The target is a DUF2314 domain-containing protein from Burkholderiales.

Target sequence: MRRMKNLDRFAQFSVLALTSFCCQAQLNTPYASAQENIKYFNEALAQPEKSDHFRILVEVQRGKLSEHFWLNRVRLDGNVYVAKLETVPRFATDLKLGQELRVEAKDVRDWNYQDRVTRTIYGHFNTCAEFKALPPEEATEQMSYWNVACKPKK

Starting minibinder: MSEERRIRVTVYYVDKNGRVLRVEEEEYPENSPYSAIKVRDEDGRIVIRARRVPNAPDKLIVEVY

Predicted structure:
């Protein structure tokens, strides 16, 4: 073995840098998790006899503010989601309850749907991140109350 | 099938210390998702966040930062 102490130091730096990067990537993620798993939403959407209550979360800019909205009654039109605003906006008041919006997949910030038989809700990546910030007993209580699995359905 | 049932909710606007600023009534879908409703400023900071109250589907907390 060559005795090059500098190579050992370089190897140690490389390992530390990779470890730091992996940890940061894991911390940045409910929007990314929703995007990474959107194929499961699309699969469920194609089987409306098995699941219902399809929703997507979008973000709309108005002036200096952006506002998130859940849209419901989701369908696919080619590669575009078509869905209806389910709440009255607080700032984007040009949008009306029940208004239909067209949303590209890259603009979906979250999603959820419900199994028709078990009534379990899948998705909800942002909500589930908030549950994980609670003490474990409280997180379990919230997931049980809202019937949210906090994992994709495989 | 048809639209999800809508329920009347009491909306509590609270400041960062939990002090109630305003109370309103709104209509919400019965199974509306807990808490992903947010408003952000131009720097990405959350300035408003809505959350549901545990075991109280007729209540919504809107935190104003």
């Amino acid at each position: 073995m060559r005795r090059m102490k500098n190579l050992d130091r370089f190897a140690q730096f490389s390992v530390l840098a990779l470890t730091s990067f992996c940890c940061q990537a894991q911390l940045n993620t409910p929007y990314a998790s929703a995007q990474e798993n959107i194929k499961y939403f699309n699969e469920a959407l194609a089987q409306p006899e098995k699941s219902d209550h399809f929703r997507i979360l979008v973000e709309v800019q108005r002036g200096k503010l952006s506002e998130h909205f859940w849209l419901n009654r989701v369908r696919l039109d080619g590669n575009v989601y078509v869905a209806k605003l389910e709440t009255v906006p607080r700032f984007a008041t040009d949008l009306k309850l029940g208004q239909e919006l067209r949303v590209e997949a890259k603009d979906v910030r979250d999603w959820n749907y419900q199994d028709r038989v078990t009534r379990t809700i899948y998705g909800h990546f942002n909500t589930c991140a908030e549950f994980k910030a609670l003490p474990p007993e409280e997180a379990t209580e919230q997931m049980s109350y809202w019937n949210v699995a906090c994992k994709p359905k495989k | 099938m048809s639209e999800e049932r809508r329920i009347r909710v009491t909306v509590y606007y609270v400041d960062k210390n939990g002090r109630v600023l305003r109370v309103e009534e709104e209509e919400y879908p019965e199974n509306s998702p807990y808490s992903a409703i947010k408003v952000r400023d131009e720097d990405g900071r959350i300035v408003i966040r809505a959350r549901r109250v545990p075991n109280a589907p007729d209540k919504l907390i809107v935190e104003v930062y």

All structures and binding changes here were predicted by computer, and none was measured.

Glu26→Asp + Ala36→Phe was flagged as probably indistinguishable from the starting design, which remained the baseline. Asp26 kept the salt bridge to the target's Arg90. In the binder's third strand, Ala36 had touched the target's Leu57 and Trp70, whereas Phe reached Trp70, His124, Asn126 and Thr127, with no evident net benefit.

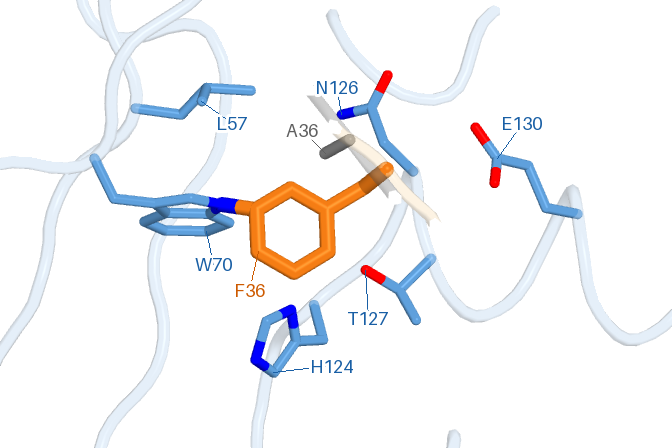
Ala36→Phe near the target's Leu57, Trp70, His124, Asn126 and Thr127, with the old side chain gray, the new one orange and target residues blue. Here and below, any dashes link polar atoms that lie close in one sampled model; only those that persist from model to model count as bonds in the text.

Within the binder, Ser35→Glu greatly increased predicted affinity, and this variant became the baseline. The loop serine had only grazed the target's Thr127 and Glu130. Glu35 formed a backbone hydrogen bond to the target's Trp70, although it also brought like charge near Glu130. The binder's Ile37 gained contact with the target's Glu67 and Arg90, and binder Arg49 paired with Glu130, while binder Ala36 left target Leu57. The gain may therefore have come from a resettled interface more than from the acid itself.

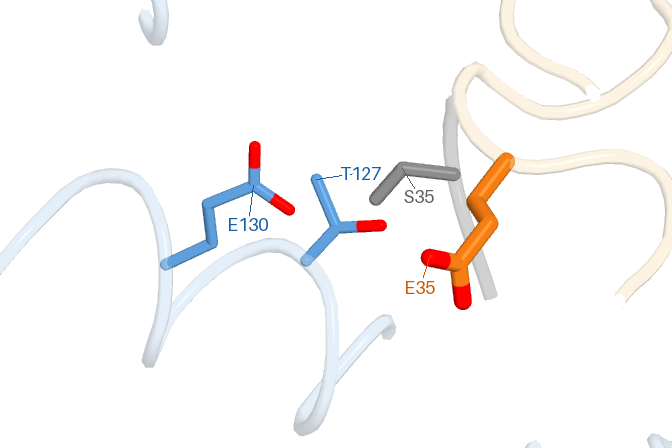
Ser35→Glu beside the target's Thr127 and Glu130.

Arg40→Pro + Val53→Ile appeared severely detrimental to predicted binding, and the variant could not be placed reliably on the target. Arg40, in the third strand, had paired backbone to backbone with the target's Ser66, while Val53 had only brushed the target's Tyr145 and Trp146. Proline lacks an amide hydrogen and suits strand pairing poorly, making it the likelier cause.

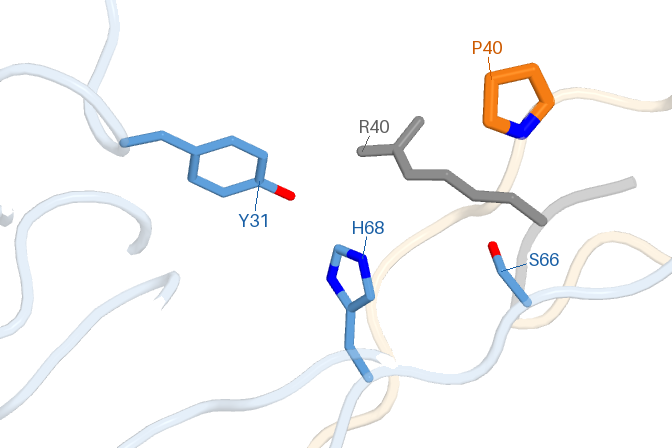
Arg40→Pro, laid onto the earlier pose, with the target's Tyr31, Ser66 and His68.

Set against the baseline, Glu42→Gln was predicted to be far inferior. This loop position kept its backbone hydrogen bond to the target's Lys64 but no longer rested against that residue. Removing a negative charge near a lysine may have mattered, though no salt bridge had been modelled there.

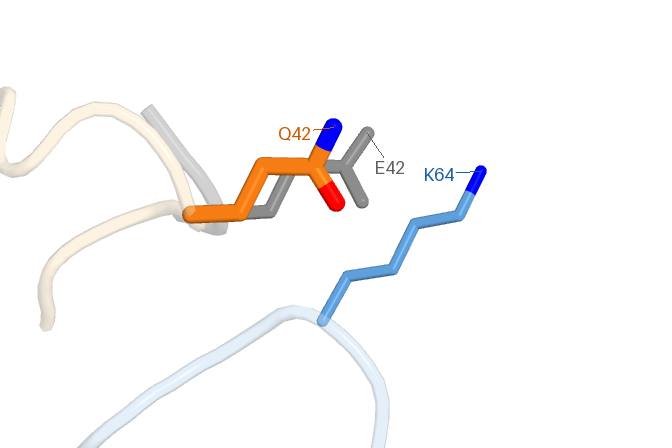
Glu42→Gln beside the target's Lys64.

The predicted effect of Asn55→Met was strongly negative. Both loop residues lay against the target's Tyr145, but Asn55's backbone hydrogen bond to it was lost. A small polar residue may have shaped this loop better, and a new salt bridge from binder Lys38 to target Glu130 did not compensate.

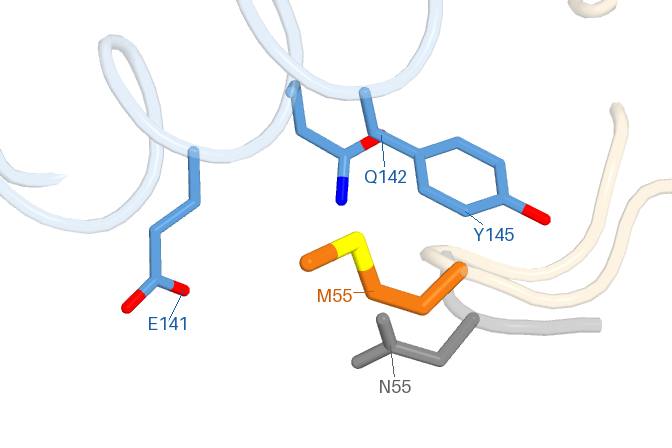
Asn55→Met with the target's Glu141, Gln142 and Tyr145, the old binder laid onto the new pose.

Judged against the baseline, Glu4→Gln + Lys38→Leu had a much looser modelled hold. Gln4 stayed against the target's His53 and removed a like-charge approach to Glu86, but reduced the salt bridge with Arg55 to a hydrogen bond. Leu38 touched the target's His68 without the backbone pairing that Lys38 had made. Either loss could have been responsible.

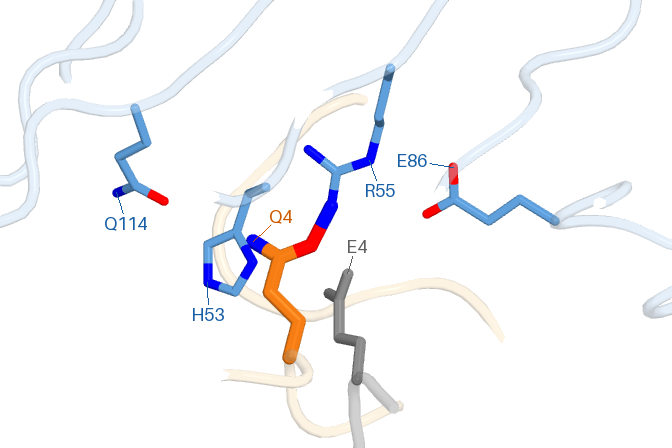
Glu4→Gln among the target's His53, Arg55, Glu86 and Gln114.

Glu42→Leu was flagged as probably much looser than the baseline. Leucine preserved both the backbone bond and the packing with the target's Lys64, so the contacts did not explain the drop. Like glutamine, it lacked the negative charge.

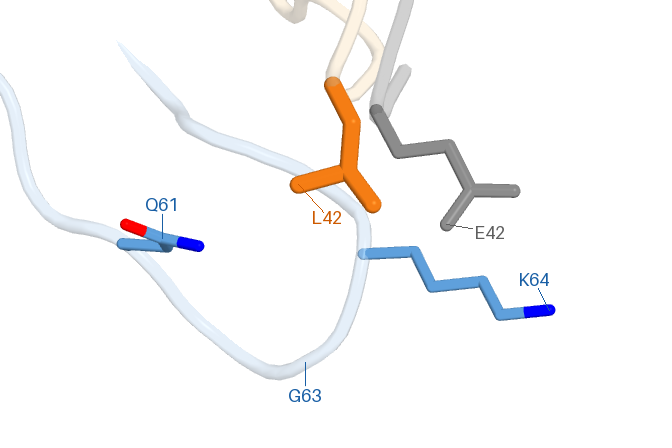
Glu42→Leu near the target's Gln61, Gly63 and Lys64.

The Ser32→Phe + Lys38→Pro swaps sharply decreased predicted affinity and left no trustworthy binding geometry. Ser32 had sat in a loop just within reach of the target's Arg55, where a large ring may have been hard to fit. Proline at 38 plausibly broke the backbone pairing with the target's His68, but neither swap was tested alone.

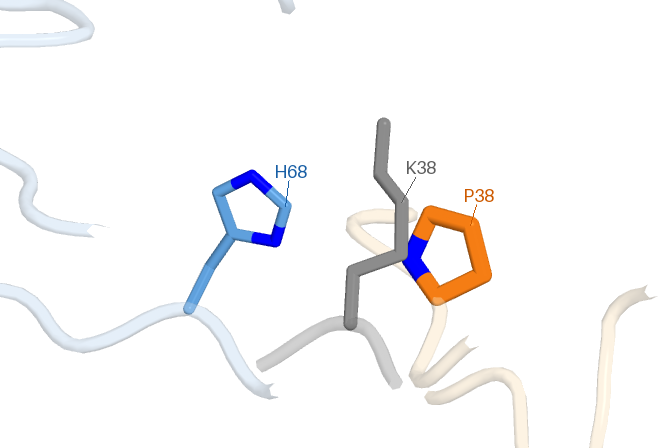
Lys38→Pro beside the target's His68.

Ser2→Ala + Glu26→Asp appeared inconsequential for predicted binding, and the baseline stood. Ala2 gave up a marginal contact with the target's Arg73. Asp26, in the second strand, again paired with the target's Arg90, suggesting that either acid could reach this long, flexible partner.

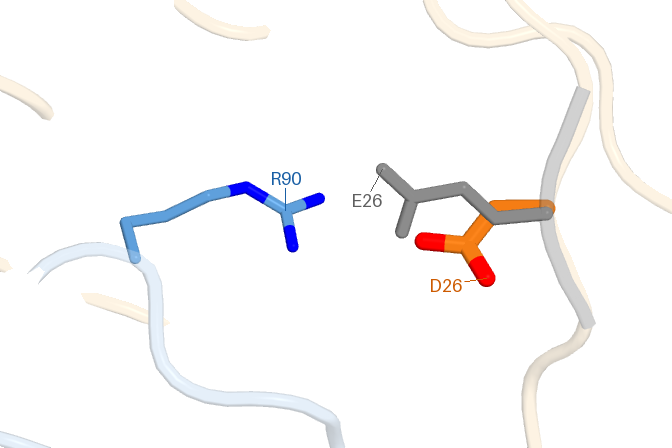
Glu26→Asp beside the target's Arg90.

When Glu42→Arg was compared with the baseline, its computed binding was far inferior. The backbone bond and packing with the target's Lys64 survived. A positive charge beside lysine could be unfavorable, but the neutral replacements had also fared badly, pointing more to the loss of glutamate.

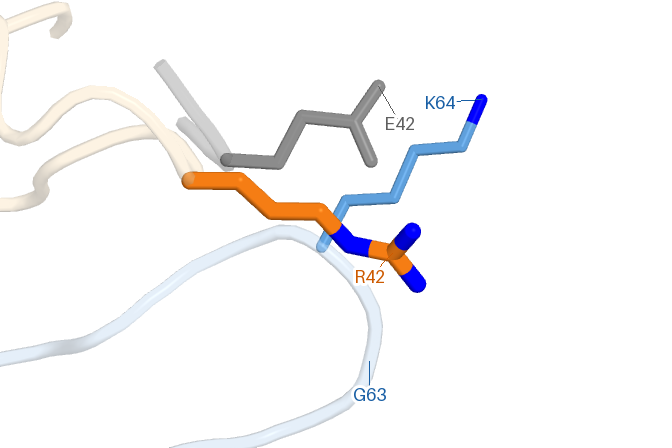
Glu42→Arg near the target's Gly63 and Lys64.

The effect of Val11→Pro + Tyr34→Ala on predicted binding was negative. From its loop, Tyr34 had nestled against the target's helical residues Thr127, Phe131 and Trp146 and hydrogen-bonded to Glu130. Alanine reached only Trp146. Pro11 lost a faint contact with the target's Arg90 and may have distorted the first strand. Binder Tyr28 also lost its hydrogen bond to Arg90, while binder Lys38 paired with Glu130. The missing ring was a plausible cause, though not an isolated one.

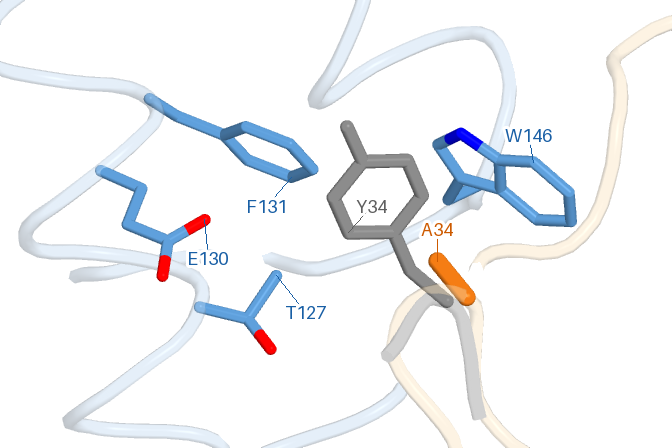
Tyr34→Ala with the target's Thr127, Glu130, Phe131 and Trp146.

Relative to the baseline, the expected hold of Ala36→Asp + Lys38→Ile was much looser. Ala36 had lightly touched the target's His68, Phe69 and Trp70, whereas Asp put another negative charge near Glu130. Ile38 retained the backbone bond to His68. Binder Arg51 gained a salt bridge to Glu130, and binder Tyr13 lost its hydrogen bond to target Arg90. Charge repulsion may have hurt, as may the loss of lysine.

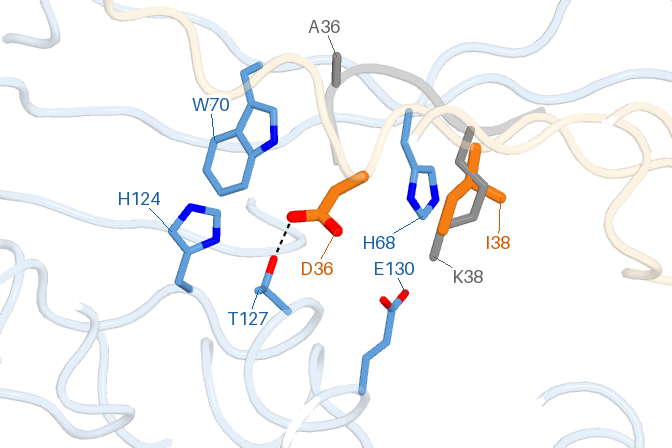
Ala36→Asp + Lys38→Ile with the target's His68, Trp70 and Glu130, the old binder laid onto the new pose.

Met1→Ser was flagged as probably looser than the baseline. The terminal methionine had made no lasting contact, and serine only skimmed the target's Asp52 and Arg116, which left the decline unexplained.

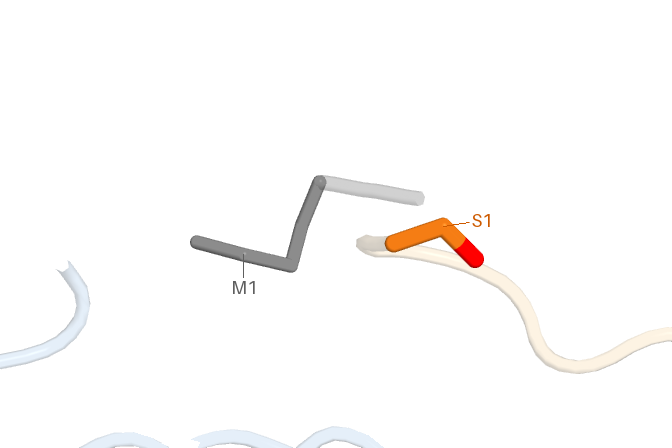
Met1→Ser, with the old binder laid onto the new pose and no target residue near enough to draw.

Within the binder, Tyr13→Glu + Ala56→Glu greatly decreased predicted affinity, and no dependable pose emerged. Tyr13, in the first strand, had hydrogen-bonded to the target's Arg90, and Ala56 had grazed the target's Tyr145 from a loop. An acid might seem suited to arginine, but these added charges may have disturbed the binder's fold or its fit.

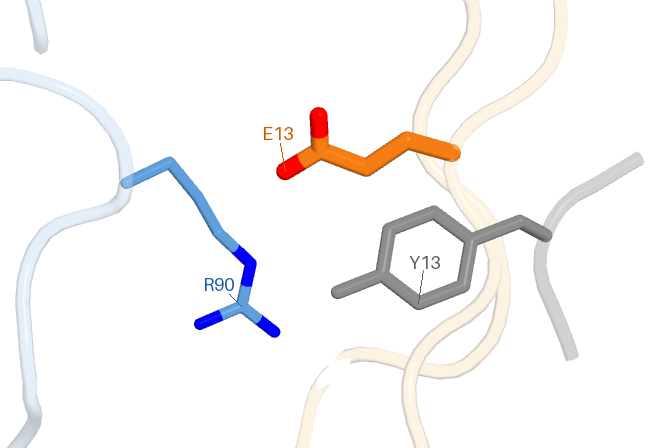
Tyr13→Glu, laid onto the earlier pose, beside the target's Arg90.

Glu42→Asp + Pro54→Trp appeared highly detrimental to modelled binding. Asp42 kept the charge and the contacts with the target's Lys64. Pro54 had fitted against the target's Tyr145 and Trp146, but the bulky tryptophan met Gln142 instead. Binder Glu35 lost its bond to target Trp70, and binder Ile37 left target Glu67. This suggested displacement by the tryptophan, although the shorter acid could not be cleared.

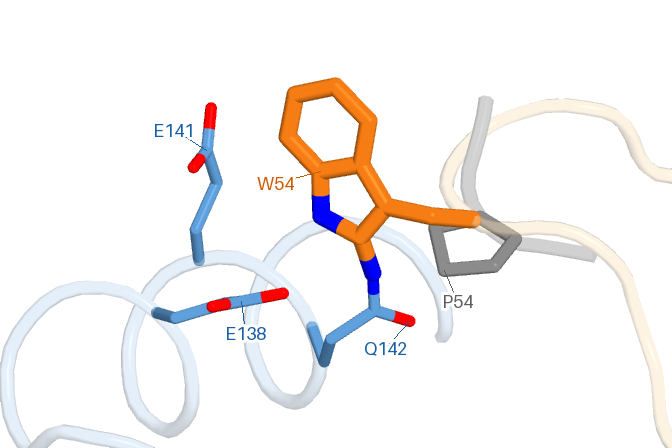
Pro54→Trp with the target's Glu138, Glu141 and Gln142, the old binder laid onto the new pose.

Set against the baseline, Ile37→Tyr + Val53→Ile was predicted to be superior, and both swaps were carried forward. In the third strand, Tyr37 exchanged contact with the target's Glu67 for Phe69 while staying against Arg90, neighbors that suit an aromatic ring. Ile53 only brushed the target's Trp146. Binder Lys38 gained packing with target His68, and binder Glu4 lost packing with target His53. The contacts pointed toward tyrosine, but the swaps were not separated.

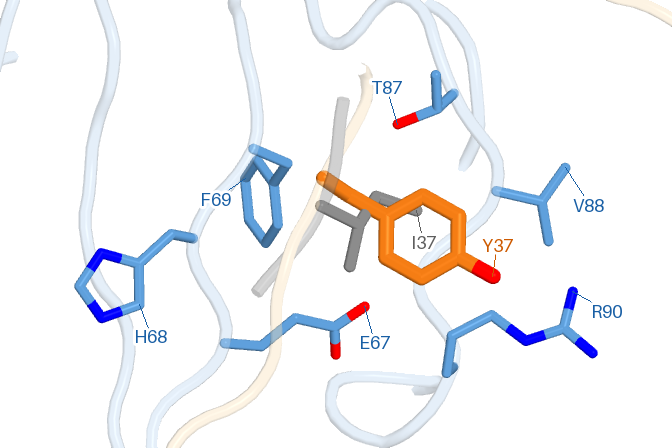
Ile37→Tyr among the target's Glu67, Phe69 and Arg90.

The computed effect of Asp41→His + Arg52→His was strongly negative against this new baseline. His41 pressed more closely than Asp on the target's Lys64 and Leu65, and His52 kept arginine's contact with the target's Trp146. However, binder Tyr37 came away from target Phe69, and binder Pro54 from Trp146. These loop swaps may have shifted the binder off better contacts.

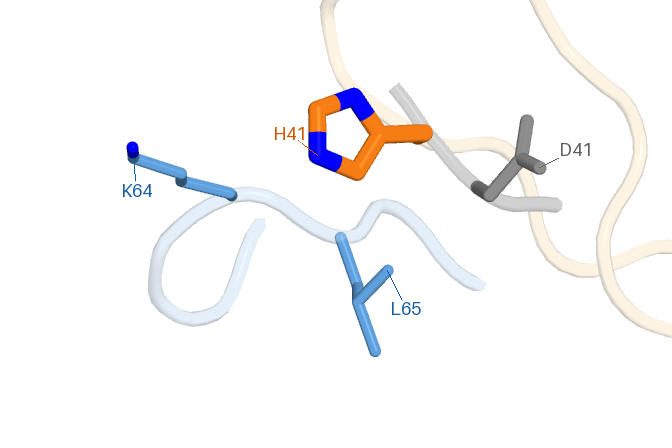
Asp41→His beside the target's Lys64 and Leu65.

Judged against the baseline, Ile53→Thr had a looser predicted hold. Threonine remained at the fringe, just reaching the target's Tyr145 as well as Trp146. Binder Arg51 paired with target Glu130, while binder Arg40 lost contact with target His68. A nonpolar side chain may have supported this loop better, but its own contacts offered little explanation.

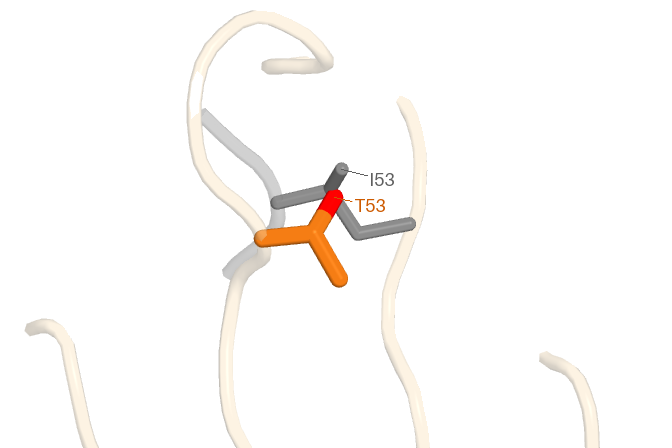
Ile53→Thr, with no target residue near enough to draw.

The best design carried Ser35→Glu + Ile37→Tyr + Val53→Ile. It had a confidently modelled interface and was predicted to bind far better than the starting design.

Final sequence: MSEERRIRVTVYYVDKNGRVLRVEEEEYPENSPYEAYKVRDEDGRIVIRARRIPNAPDKLIVEVY

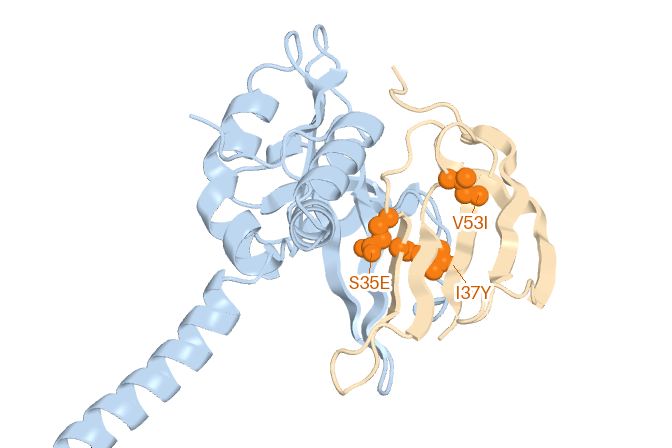
The whole final complex, with the target pale blue, the binder pale orange and the side chains that differ from the start as orange spheres.

The predictions favored a binder that paired its backbone along the target's strand edge, with binder Lys38, Arg40 and Glu42 meeting His68, Ser66 and Lys64, and binder Glu35 bonding to Trp70. They preferred glutamate at 42, and every variant that replaced Lys38 fared poorly, though always with a second swap. Nonpolar packing accompanied this pairing, with binder Val39 and Ile48 against the target's Phe91, Pro33 against its Trp70, and an aromatic residue at 37 against its Phe69 and Arg90.

On the target's helices, the favored arrangement was Tyr34 against Phe131 and Trp146, compact Pro54 and polar Asn55 against Tyr145, and a nonpolar residue at 53. Binder Glu4 and either acid at 26 complemented the target's Arg55 and Arg90, while binder Arg49 paired with its Glu130. Extra salt bridges to Glu130 did not rescue otherwise weaker variants. With the caveat that many swaps came in pairs, the predictions argued against proline in the binder's strands, acids at 13, 36 or 56, a small residue at 34, and large side chains at 54 or 55.